Side-chain replacements in a nanobody against a bacterial response regulator receiver protein

The starting design was a 116-residue nanobody that sat on a bacterial response regulator receiver protein, with CDR2 and CDR3 spread over a helical surface and an adjoining loop. Every structure and effect described here was predicted, and none was measured.

Target sequence: MARIMIIDDSLVARMSLKACIPKDAGHELTEGNDGSVAIELYQSFKPDVTFMDLTMPGVDGIVALEAIRRLDPSARVIILTADIQRRTIERVTELGACAVVKKPPAKEAVLAELDKVLADGTKP

Starting nanobody: EVQLVESGGGLVQPGRSLTLSCAASGFTVIDELMGWYRQAPGKQRELVAAIFGRSTSYADSVKGRFTISRDNAKNSIYLQMNSLRPEDTALYYCAAFDIRTKKKYWGQGTQVTVSS

The predicted pose of the binder on its target:
Amino acid sequence: MARIMIIDDSLVARMSLKACIPKDAGHELTEGNDGSVAIELYQSFKPDVTFMDLTMPGVDGIVALEAIRRLDPSARVIILTADIQRRTIERVTELGACAVVKKPPAKEAVLAELDKVLADGTKP
Amino acid sequence: EVQLVESGGGLVQPGRSLTLSCAASGFTVIDELMGWYRQAPGKQRELVAAIFGRSTSYADSVKGRFTISRDNAKNSIYLQMNSLRPEDTALYYCAAFDIRTKKKYWGQGTQVTVSS
Repeated sequence: MARIMIIDDSLVARMSLKACIPKDAGHELTEGNDGSVAIELYQSFKPDVTFMDLTMPGVDGIVALEAIRRLDPSARVIILTADIQRRTIERVTELGACAVVKKPPAKEAVLAELDKVLADGTKP
Repeated sequence: EVQLVESGGGLVQPGRSLTLSCAASGFTVIDELMGWYRQAPGKQRELVAAIFGRSTSYADSVKGRFTISRDNAKNSIYLQMNSLRPEDTALYYCAAFDIRTKKKYWGQGTQVTVSS
């Protein structure tokens, strides 16, 4: 069981990601539609893992990632992006993202990241 | 007491530039999520640009034309607005979001009007 936060400005994208997550595993989910919502929810929801779109109107995923990692240096944030350019991946890794998953995410990739969170109590 | 004071708005012709300033007091801008919002008549307030740490983000409609920056010595943020268009006409607000307490602070706004 994990507390999962899903941040993406697209309702369809959030629905697609939720469909990848096992319904009967007892996970608790919350959603937000921009980076400022992500920052607000982080402290109240206390997610075990955050799936966050990189490109959003307003406060984007890069700004939100840096803010969340400032709040919690052990935060586990998985970046979702259609932009897999090397510079982008290096930037988010430097800021502390624990993984980058290409959009649209494959169910197997989502489950692999969830399994890492659930199997290991120690986090970076 | 947190205060945000905007300046630099005005009437300009399309294609021209303006710089908005926001002086903060009652907190340090380097440690906070700061941004510029705008509200055009009859529209919802929208985020234009945000800055936190080394990271910045922009609304799609202003990318490549607007730049947010911070001067820690003056405890201020700026919005450099180049290649202004009539659709940039709005009341521009400086905002701060204390990421730890989740309190939001707003300035009074400065009007930018882009017109022939």

Numbering runs sequentially along each chain, with no antibody scheme. In CDR2, F52, R54 and S55 gathered around target E66, while S57 and framework L47 met the target loop around G58. In CDR3, F97, I99 and R100 covered target I39 and L71, and K102 and K104 faced target E40. Each candidate was one nanobody replacement made on the baseline, meaning the best design up to that point.

The first candidate was S57Y. The serine had hydrogen-bonded to the backbone of target G58 and rested against D60. Computed binding went down sharply, and the complex could not be modelled with confidence. A rigid ring probably could not put its hydroxyl where the serine's had been.

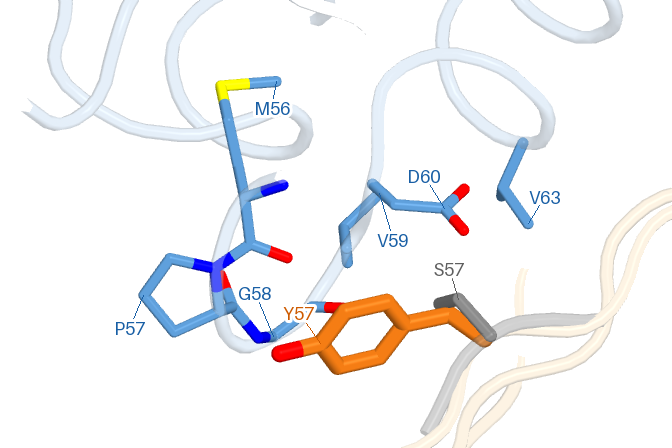
S57Y laid onto the baseline pose, with the old side chain gray, the new one orange and target residues, including G58 and D60, blue. Only one of the repeated predictions is pictured each time, with dashes for its possible hydrogen bonds; the text counts only contacts that most of the models share.

K104R exchanged a lysine that formed a salt bridge with target E40. The candidate ranked about level with the baseline, so lysine stayed. Arginine made the same bridge, suggesting that either positive group suited this acid.

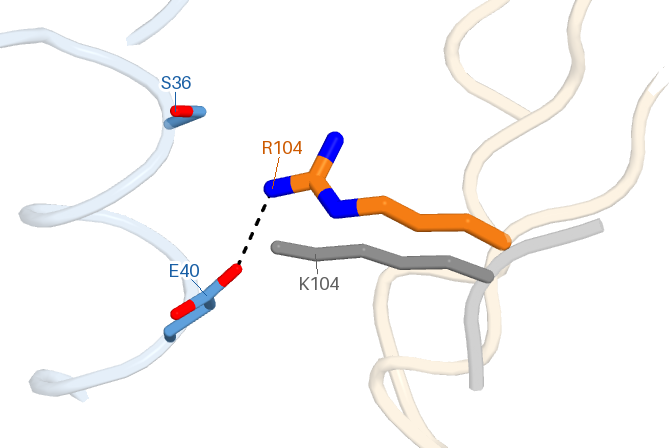
K104R beside target S36 and E40.

Next came I99F. The isoleucine had lain against target I39 and L71, with a backbone hydrogen bond to Q43. This ranked worse and gave no reliable pose. Phenylalanine is also hydrophobic, so its larger, flatter shape was the likely problem.

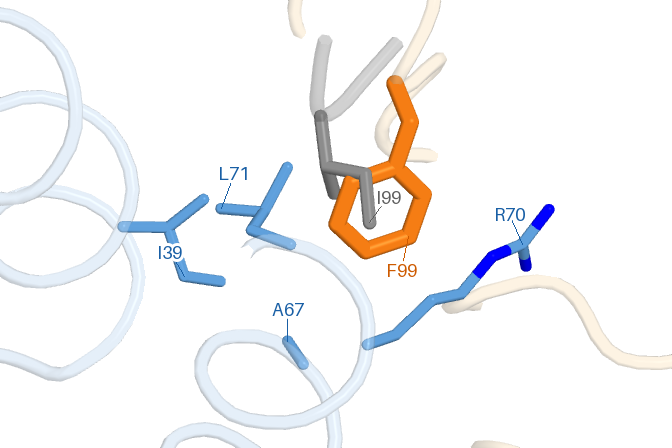
I99F among target I39, A67, R70 and L71.

G53H added a side chain to a CDR2 glycine that only grazed target E66 and R70. Computed binding went down. With the placement uncertain, contacts could not explain why, though histidine may have crowded the surface or strained a turn that relied on glycine's flexibility.

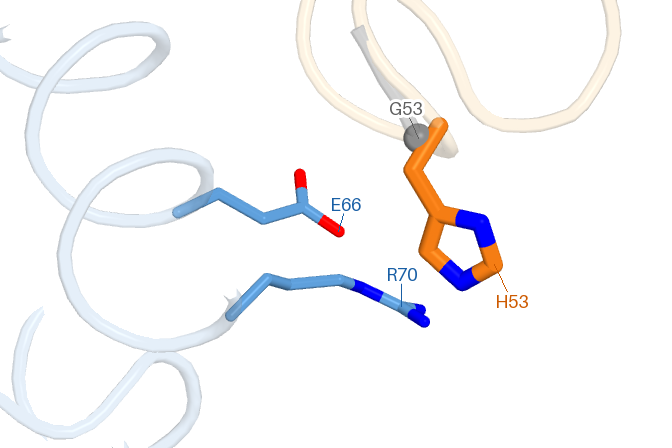
G53H near target E66 and R70.

S55A took the hydroxyl off a serine that nestled against target I62, V63 and E66 and hydrogen-bonded to E66 and R91. It ranked worse, and no dependable pose emerged. Alanine is similarly small but has no side-chain hydrogen bonding, which pointed to the hydroxyl as the useful part.

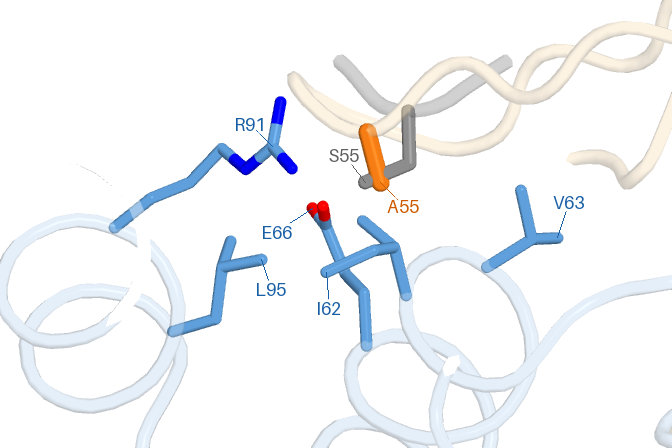
S55A with target I62, V63, E66 and R91.

In F52W, the ring being replaced lay across target E66, A67 and R70. The result was a large drop in computed binding. The model found no convincing arrangement, perhaps because the bigger indole could not lie on that helix without displacing the rest of CDR2.

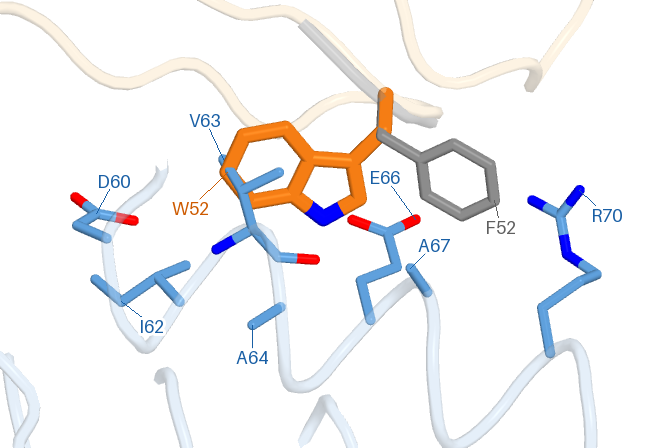
F52W overlaid on the baseline pose, near target V63, E66, A67 and R70.

I99A shortened the isoleucine that touched target I39 and L71. This candidate ranked far worse and could not be placed reliably. A methyl group presumably left the hydrophobic patch poorly covered. Taken with I99F, this suggested that too little side chain cost more here than too much.

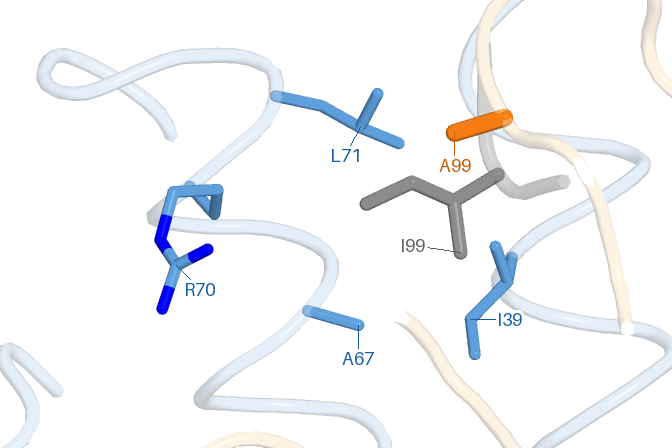
I99A superimposed on the baseline pose, facing target I39 and L71.

S57N returned to the serine that contacted target G58 and D60. Computed binding went up, and this became the baseline. Asparagine hydrogen-bonded to the backbone of both G58 and D60 and also reached target V63. Its short amide can donate and accept at once, which probably suited the loop's exposed backbone. That apparently outweighed the loss of hydrogen bonds from nanobody R54 and S55 to target R91.

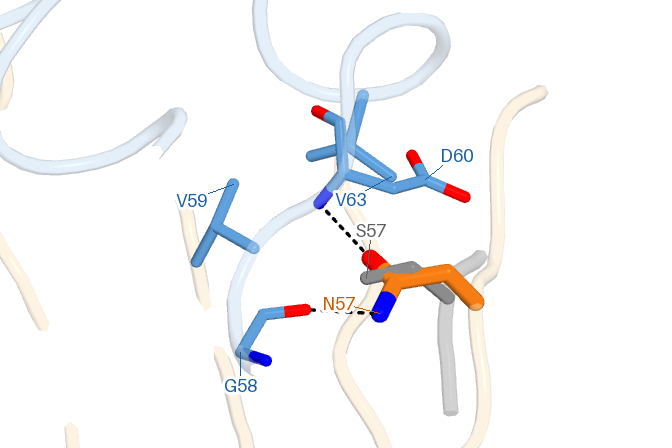
S57N against target G58, V59, D60 and V63.

N57L swapped that amide, with its bonds to the target loop, for a hydrocarbon of similar size. Computed binding went down steeply, leaving no trustworthy pose. Since leucine roughly preserved the shape, the missing polar groups were the likeliest cause.

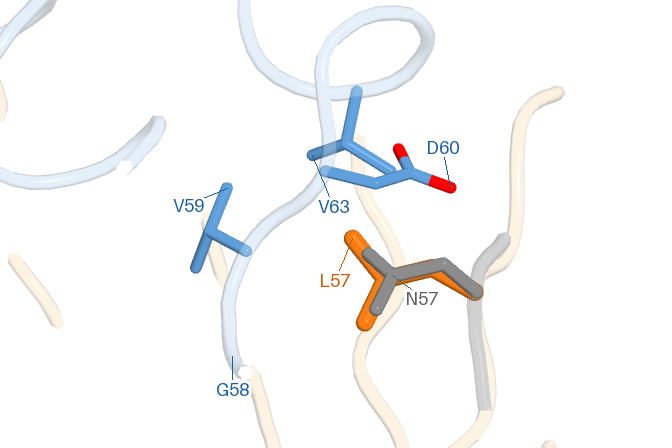
N57L laid onto the baseline pose beside target G58, D60 and V63.

Over in CDR3, F97W enlarged a ring that rested on target I39 and E40. It ranked worse. Tryptophan kept those contacts and added target S36, but nanobody R100 now sat close to the like-charged target R70. The extra bulk may have nudged the loop into a less favorable position, so touching more of the target was no guarantee of a gain.

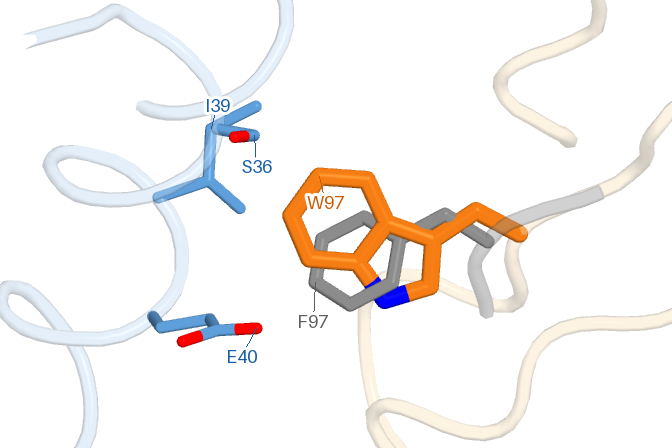
F97W next to target S36, I39 and E40.

F97P put proline in place of the same phenylalanine over target I39 and E40. The candidate ranked far worse, and its binding mode was unresolved. Proline has little reach, lacks a backbone NH and restricts the chain, so it may have distorted the base of CDR3.

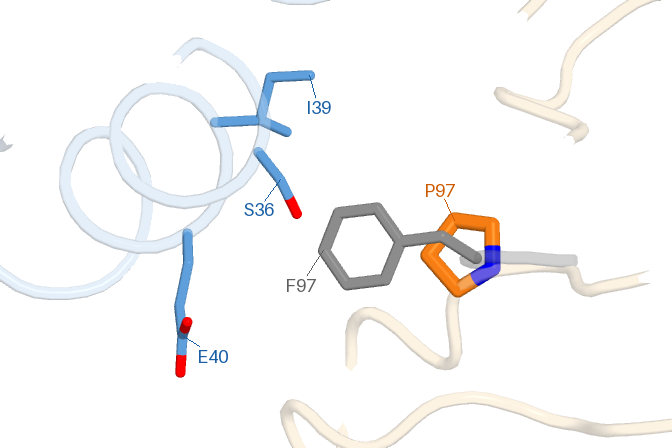
F97P with target S36, I39 and E40.

F97M traded that ring on target I39 and E40 for a flexible, unbranched side chain. Computed binding went up substantially, making S57N/F97M the baseline. Methionine touched the same residues, and the hydrogen bond from nanobody S55 to target R91 returned. The contacts alone hardly explained so large a change. Possibly methionine adapted to the surface better than a ring and let the whole nanobody settle.

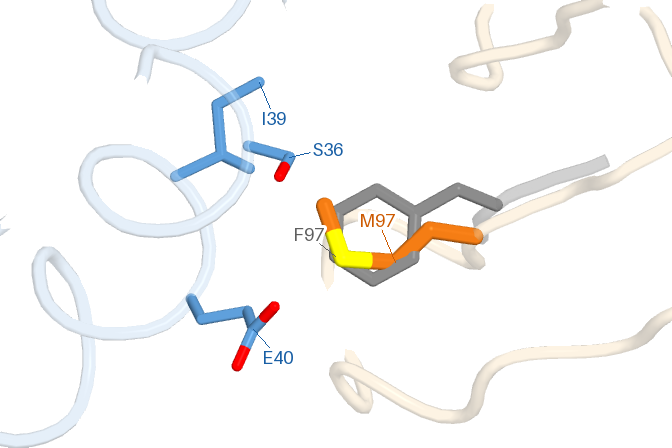
F97M facing target S36, I39 and E40.

F52E placed an acid where the CDR2 phenylalanine had covered target E66, A67 and R70. It ranked far worse than the baseline, with no credible pose. Although glutamate could in principle pair with R70, it probably gave up too much nonpolar contact and may have been repelled by E66.

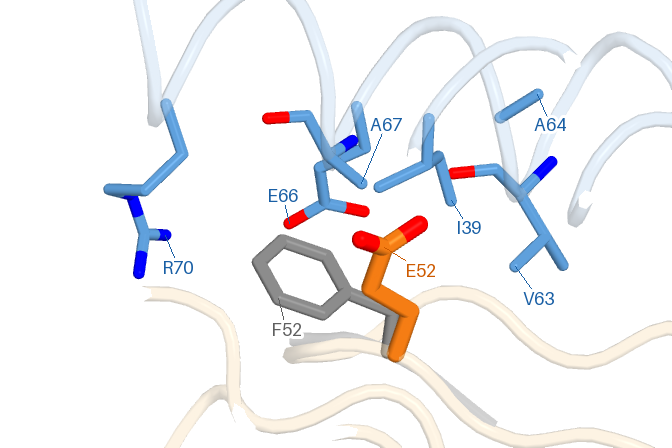
F52E overlaid on the baseline pose by target E66, A67 and R70.

K104R was then tried on this baseline, where the lysine both leaned on target E40 and formed a salt bridge with it. Computed binding was essentially unchanged, and lysine was retained. Arginine kept the bridge and added a hydrogen bond to target S36, which may have been worth little more than the bonds to water it displaced.

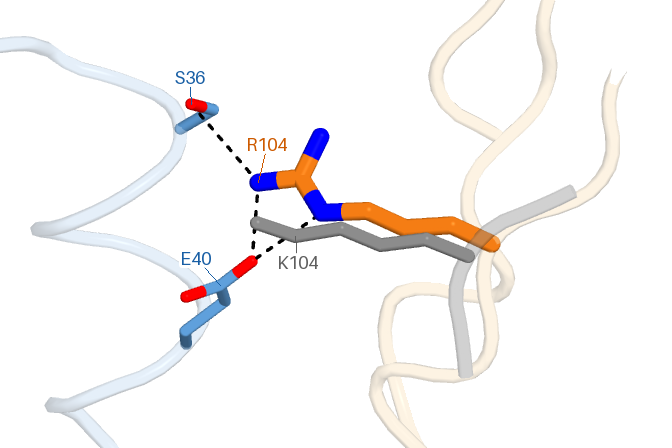
K104R shown with target S36 and E40.

N57E replaced the asparagine that bonded to the backbone of target G58 and D60 and by now also touched V59. Computed binding went down a long way, and the pose was uncertain. Glutamate's side chain cannot donate a hydrogen bond, and its charge was probably unwelcome beside D60.

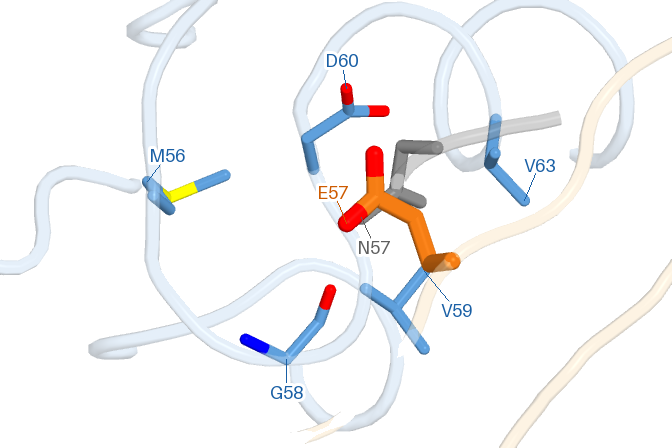
N57E near target G58, V59, D60 and V63.

R100T altered an arginine that lay against target L71 and made a backbone hydrogen bond to Q43. The candidate ranked worse. Threonine scarcely reached either residue, suggesting that arginine's long chain had supplied useful packing and helped position the backbone.

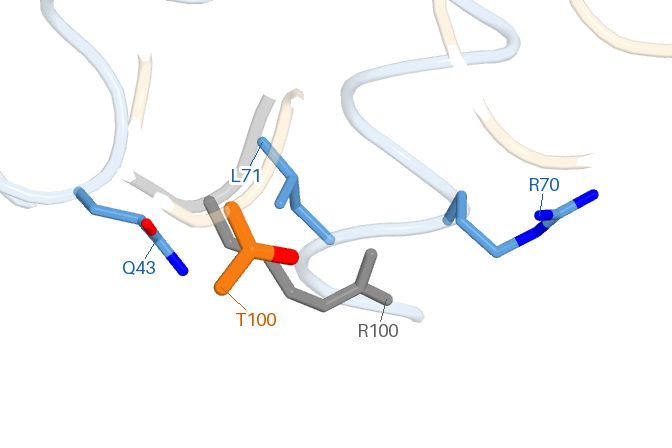
R100T alongside target Q43, R70 and L71.

K102T altered a lysine that rested on target E40 without forming a salt bridge. It ranked better and was carried into the baseline. Threonine contacted both E40 and Q43, while nanobody M97 now reached target S36. The compact, branched side chain likely let CDR3 sit more snugly on that helix.

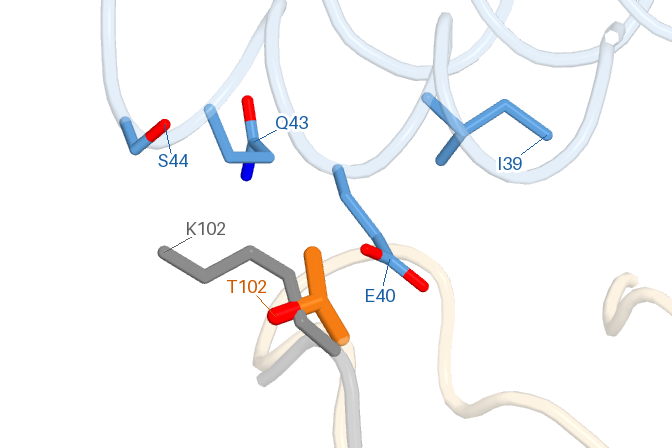
K102T beside target I39, E40, Q43 and S44.

N57R introduced a long, positive side chain in place of the asparagine bonded to the backbone of target G58 and D60. Computed binding went down, so asparagine stayed. Arginine bonded to the backbone of target M56, P57 and G58 and still touched D60, but lost the D60 hydrogen bond and the contacts with V59 and V63. Nanobody M97 also came away from target E40, so accommodating the longer chain may have shifted the interface.

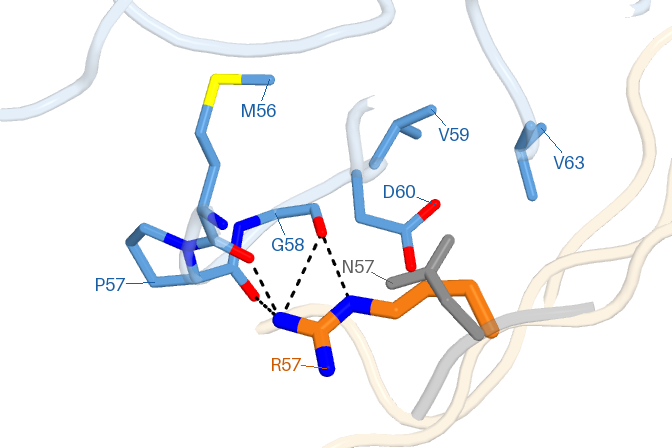
N57R along target M56, P57, G58 and D60.

The best design overall was S57N/F97M/K102T, which ranked far better than the start and had a confidently predicted interface.

Final nanobody: EVQLVESGGGLVQPGRSLTLSCAASGFTVIDELMGWYRQAPGKQRELVAAIFGRSTNYADSVKGRFTISRDNAKNSIYLQMNSLRPEDTALYYCAAMDIRTTKKYWGQGTQVTVSS

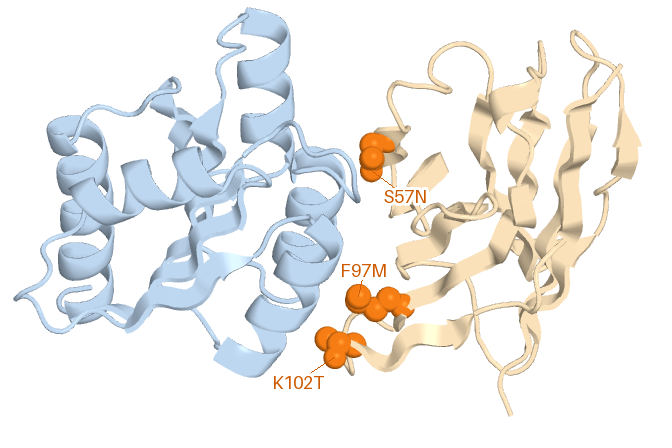
The whole final complex, with the target pale blue, the nanobody pale orange and the side chains from S57N/F97M/K102T as orange spheres.

On the CDR2 side, the predictions favored short polar side chains matched to their partners: asparagine at 57 for the backbone of target G58 and D60, and serine at 55 for target E66 and R91. They also favored phenylalanine at 52 across the helix, with glycine beside it. In the final model, nanobody L33 and L47 touched target V59 and nanobody D31 paired with target R70, though these positions were never varied.

In CDR3, the predictions favored medium-sized hydrophobic side chains, with methionine at 97 over target I39 and isoleucine at 99 spanning target I39 and L71. Around these they preferred a long arginine at 100 and a compact threonine at 102, and accepted either lysine or arginine at 104 opposite target E40. They argued against bigger rings at 52 and 97, a ring at 53 or 99, acids at 52 and 57, proline at 97, nonpolar or long side chains at 57, and trimming 55, 99 or 100.